# Shaping a nanobody against a yeast Yippee-like protein

The target is the Yippee-like protein of the yeast Komagataella phaffii. The site spans strand residues, including K19, F23, F51 and the stretch from I114 to Y116, along with neighboring loops that carry polar residues such as D41, K42 and N49.

Target sequence: MGLRNSVLLEAPQVVFGEKCITFGCKNCSTHLSQSKQVISDKYRGRLGNAFLVNKVVNILRGQAERRHMTTGLYMVCDIKCHQCKKVIGWEYLSADDDTQQFKVGKFILEANGIIYVQ

Starting nanobody: QVQLVESGGGLAQAGGSLRLSCAASGRDVSLMNMAWFRQPPGKEREFVAAGYAFSGSTYYADSVKGRFTISRDNAKNTVYLQMNSLKPEDTAVYYCAATMSVDFRKPENIQYWGQGTQVTVSS

Residues are numbered sequentially along each chain, not by an antibody scheme. Every structure and outcome here comes from computation, not from an assay. Each round mutates the nanobody and compares the result with the current lead, initially the starting design.

## CDR1 and the surface around K19 and Y116

The first round pairs L31→Q/Y52→R. L31 rests against target P12 and K19, while Y52, in CDR2, lies against target D41 and F51 and hydrogen-bonds to N49. Predicted binding is much weaker, and the nanobody has no reliable placement. Losing nonpolar surface may be the cause, but the blame cannot be divided between the mutations.

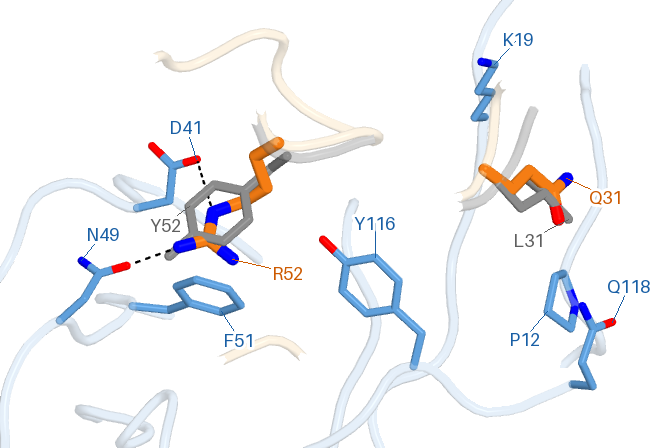
L31→Q/Y52→R near target P12, K19, D41, N49 and F51, with old side chains gray, new ones orange and target residues blue. Each close-up shows one of several predicted models, with close polar atoms joined by dashes; only those that persist from model to model count as bonds in the text.

N33→K replaces an asparagine that both touches and hydrogen-bonds to target Y116. This is predicted to diminish binding sharply. No convincing complex emerges, perhaps because a long, charged lysine cannot reproduce that close polar fit.

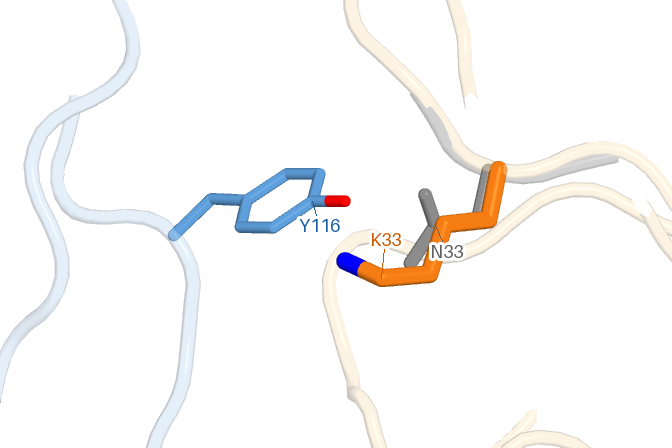
N33→K beside target Y116, overlaid on the earlier design's pose.

Next is S30→G, at a residue whose backbone hydrogen-bonds to target K19. Predicted affinity is far lower. The bond survives, so the contacts do not explain the drop; glycine may make the loop too flexible.

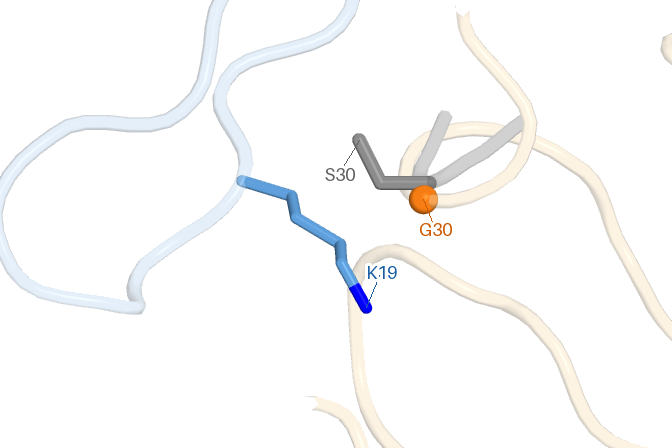
S30→G with target K19.

L31→I changes only the branching of the side chain against target P12 and K19. Predicted binding is essentially unchanged, and the lead keeps its leucine. Isoleucine still touches P12 and trades K19 for I21, apparently an even exchange.

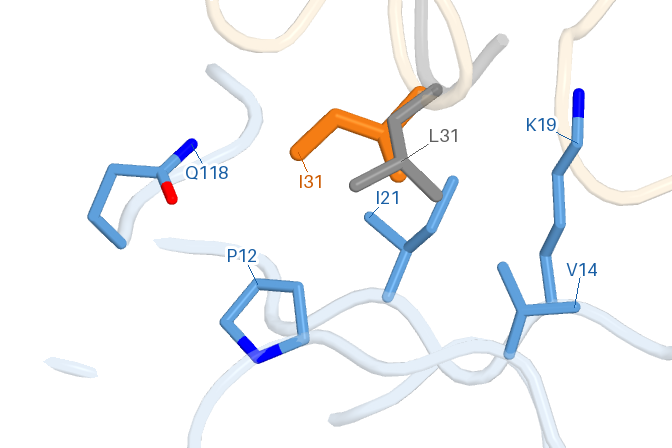
L31→I among target P12, K19 and I21.

S30→I/N33→W alters the residues bonded to target K19 and Y116, respectively. The pair is computed to be strongly unfavorable, leaving the binding mode uncertain. Both replacements add bulk, and either could crowd the interface.

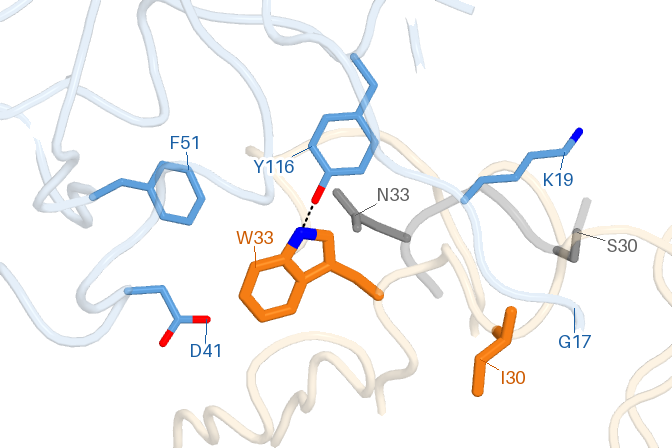
S30→I/N33→W near target K19 and Y116.

N33→F/M100→Y involves two neighbors of target Y116: N33 bonds to it, and CDR3's M100 leans on it while pairing backbone to backbone. Predicted binding is far weaker, with no dependable docking. Every larger residue tried at 33 has accompanied a steep loss, suggesting limited room, though only lysine was tested alone.

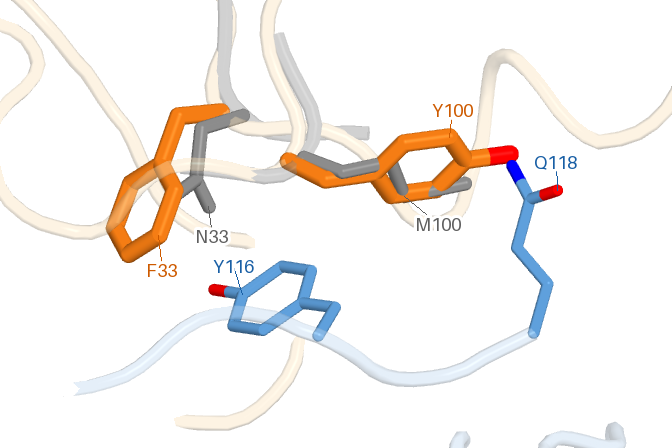
N33→F/M100→Y near target Y116 and Q118, overlaid on the earlier design's pose.

## CDR2, from K19 across to N49

A53→Y enlarges a residue whose backbone hydrogen-bonds to target K19. Predicted affinity is much lower, and the model cannot settle on a complex. A tyrosine ring probably does not fit where a methyl group sat.

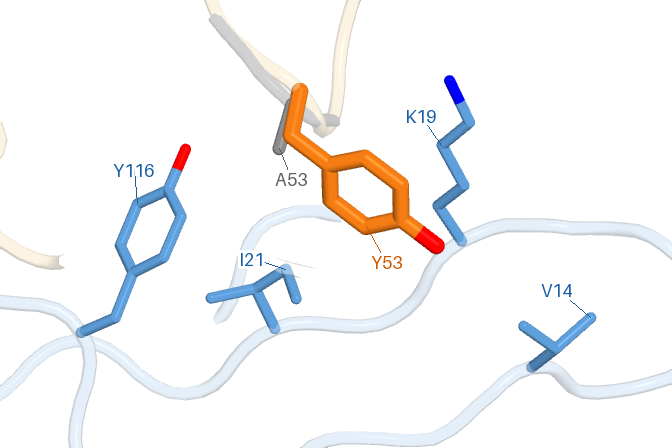
A53→Y among target V14, K19, I21 and Y116.

Y59→D replaces a tyrosine that lies against target N49 and hydrogen-bonds to the backbone of D41. This is predicted to boost binding, and the variant becomes the current lead. Aspartate gives up those contacts and hydrogen-bonds to N49 instead. A short acceptor seems to suit this polar patch, perhaps helped by the positive charge of nearby target K42.

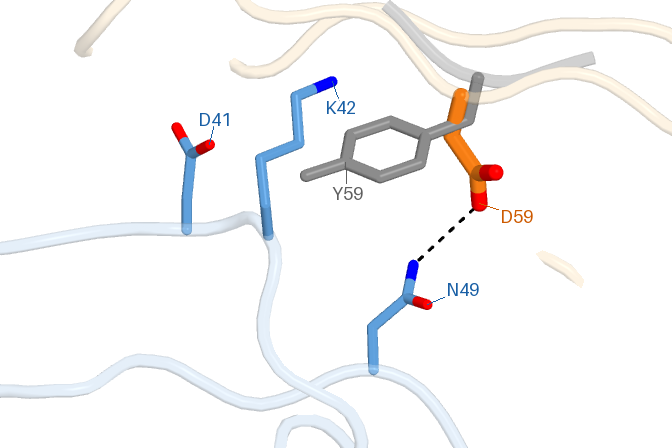
Y59→D near target D41, K42 and N49.

F54→I changes a ring nestled among target I21, F23, S35, V38, F51 and Y116. The mutation is computed to be highly unfavorable, and no trustworthy pose remains. Isoleucine is hydrophobic too, but probably lacks the reach and flat shape to fill this pocket.

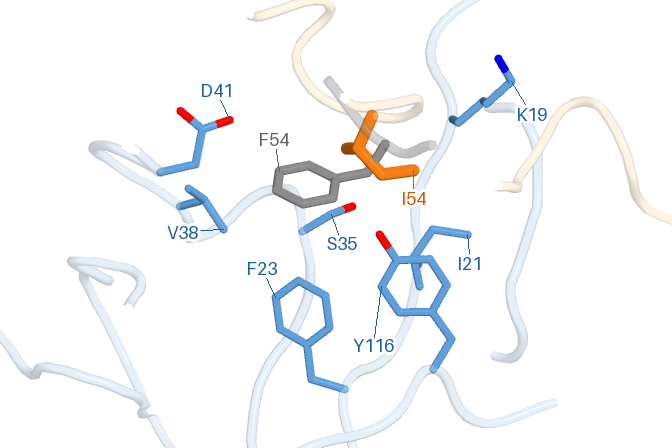
F54→I with target I21, F23, S35, V38 and Y116.

## CDR3, the I114–Y116 strand and the adjoining pocket

R105→N changes a CDR3 residue with no consistent target contact. Predicted binding is much weaker. The asparagine only grazes target N49, so the contacts offer no explanation; arginine might support the loop's shape.

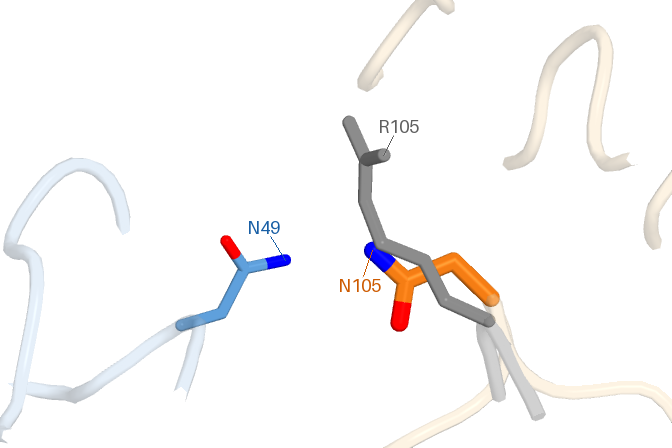
R105→N near target N49.

S101→V replaces a serine that just brushes target I115. Predicted affinity is higher, and V101 joins D59 in the lead. Valine settles against target I115 and K26, plausibly helped by its nonpolar surface and preference for strand geometry.

Contacts shift elsewhere, too. Nanobody D28 gains a hydrogen bond to target Q118, and A53 now touches Y116 and bonds to it through its own backbone. Nanobody L31 and N74 lose their contacts with target K19.

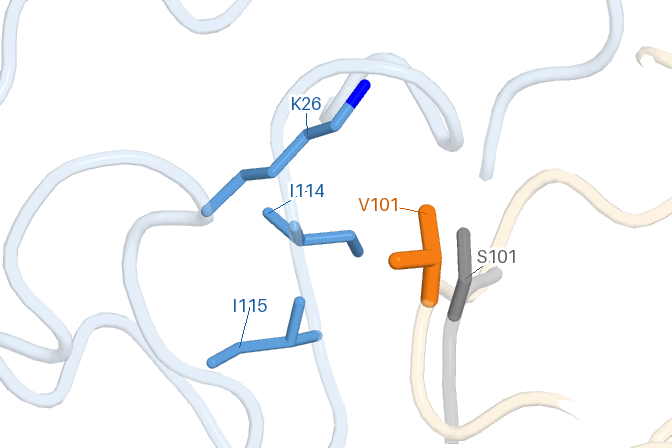
S101→V beside target K26, I114 and I115.

Back in CDR2, F54→D puts an acid in place of the ring contacting the target's F23 and F51 pocket, and now D41 as well. This is predicted to diminish binding greatly, with no credible arrangement of the two chains. Losing the ring likely leaves a gap, and burying a negative charge near D41 would add to the cost.

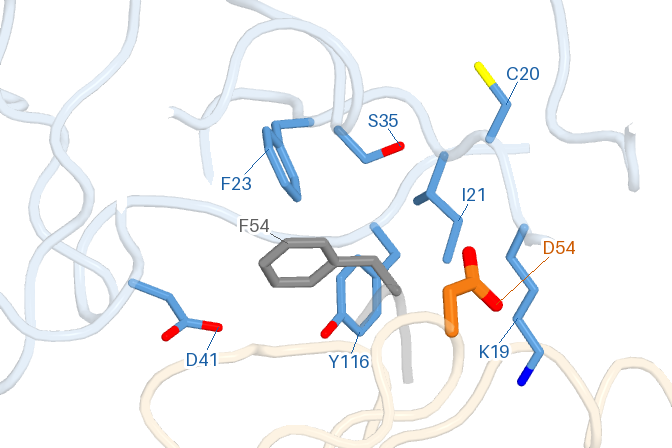
F54→D near target I21, F23, D41 and Y116, overlaid on the earlier design's pose.

Next comes M100→R/V102→L. In the current lead, M100 touches target Y116 and Q118, while V102 sits among F23, F51, A111, I114, I115 and Y116. Their backbones pair with those of Y116 and I114, respectively. Predicted binding is stronger, and both mutations are carried forward.

The backbone bonds persist. R100 sheds methionine's packing, and L102 keeps valine's neighbors. Leucine may fill the space more snugly, but neither mutation was tried alone, so neither can claim the gain.

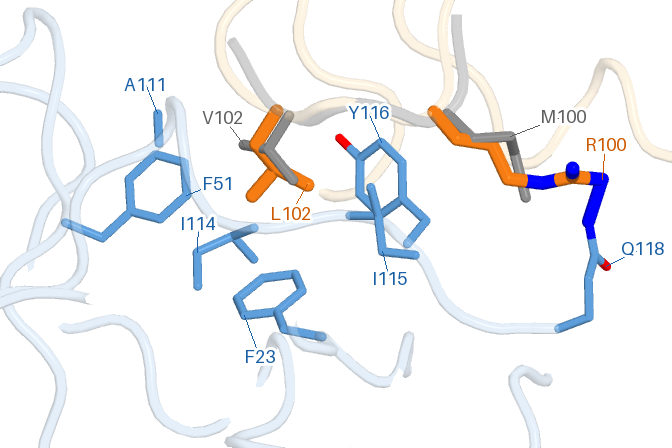
M100→R/V102→L with target F23, F51, A111, I114, I115, Y116 and Q118.

## Around F51 and D41

F54→L puts another aliphatic side chain in place of the ring between target I21, V38, F51 and their neighbors. Predicted affinity is far lower, and the nanobody's position becomes uncertain. Together with isoleucine and aspartate, this suggests that the pocket needs phenylalanine's size and shape, beyond hydrophobicity alone.

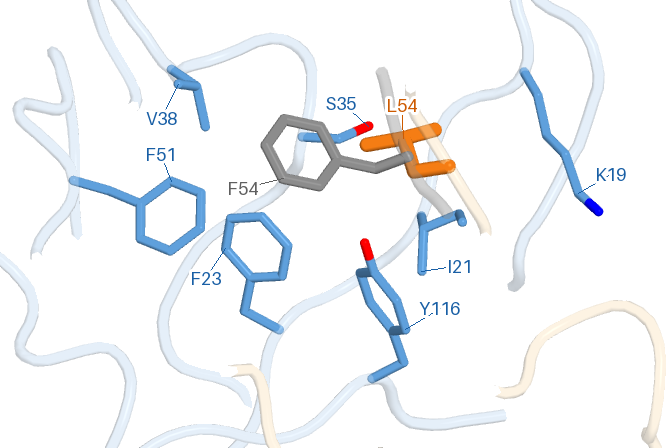
F54→L among target I21, F23, V38, F51 and Y116.

Y52→N shortens the residue that lies against target D41 and F51 and bonds to N49. The change is computed to be very unfavorable. Asparagine bonds to target Y116 instead, and other hydrogen bonds disappear: nanobody A53 to Y116, S57 to K42 and D59 to N49. The tyrosine probably helps seat all of CDR2, which would also fit the earlier loss involving arginine here.

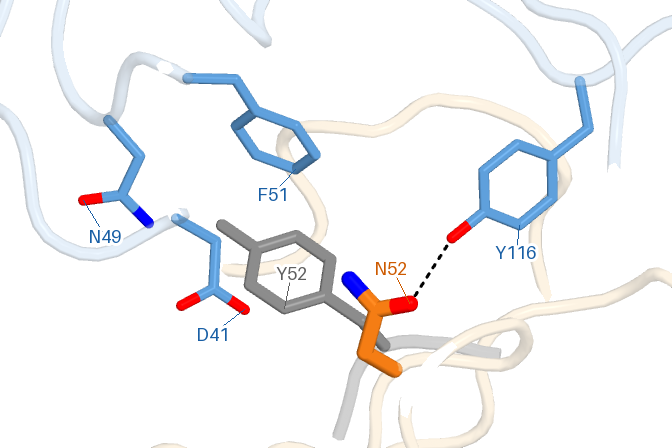
Y52→N near target D41, N49, F51 and Y116.

S55→D/L102→Q alters a serine hydrogen-bonded to target D41 and the leucine in the hydrophobic patch by F23 and F51. Predicted binding is much weaker. D55 places a negative charge beside D41, while Q102 keeps its backbone bond but loses packing with I115 and Y116.

Nanobody L31 and R100 gain contact with target Y116, but N33 loses it, and Y52 no longer bonds to target N49. Charge repulsion and a polar group in a greasy pocket could each contribute.

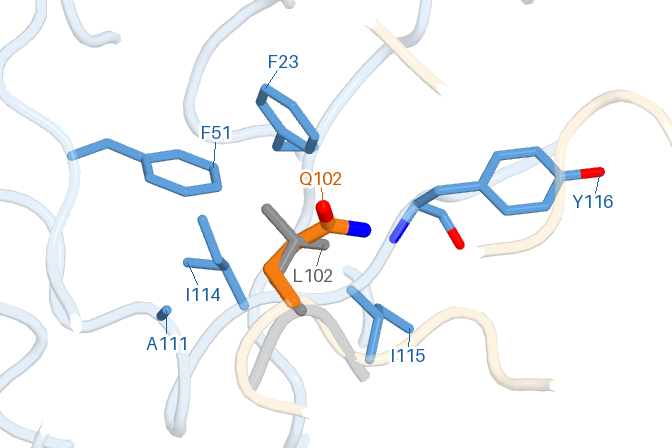
L102→Q among target F23, F51, A111, I114, I115 and Y116.

## The resulting complex

The best design combines Y59→D/M100→R/S101→V/V102→L. Its predicted binding is far stronger than that of the starting nanobody, and its interface is modelled with confidence.

Final nanobody: QVQLVESGGGLAQAGGSLRLSCAASGRDVSLMNMAWFRQPPGKEREFVAAGYAFSGSTDYADSVKGRFTISRDNAKNTVYLQMNSLKPEDTAVYYCAATRVLDFRKPENIQYWGQGTQVTVSS

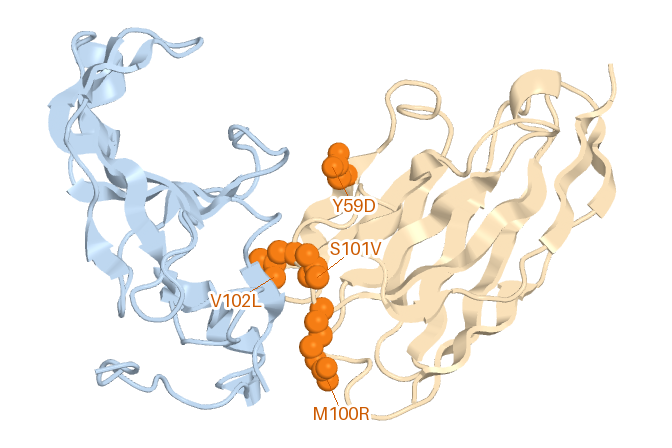
The whole final complex, with the target pale blue, the nanobody pale orange and side chains that differ from the start as orange spheres.

## What this target wants

The predictions favor a hydrophobic center built on nanobody F54 and L102, both reaching target F23, F51 and Y116. Position 54 prefers phenylalanine to every replacement tried, and the aromatic Y52 appears to brace it. CDR3 pairs with the target strand through the backbones of 100 and 102, with a small, branched, nonpolar residue at 101 against I115.

Around that center, they favor short polar side chains: N33 at target Y116, S55 at D41 and D59 at N49. Position 31 accepts leucine or isoleucine. S30 and R105 are worth keeping, although their contacts do not reveal why.

The predictions argue against bulk at 33 or 53 and against removing the rings at 52 or 54. An acid at 55 and a polar residue at 102 also look risky, though they were only tested together.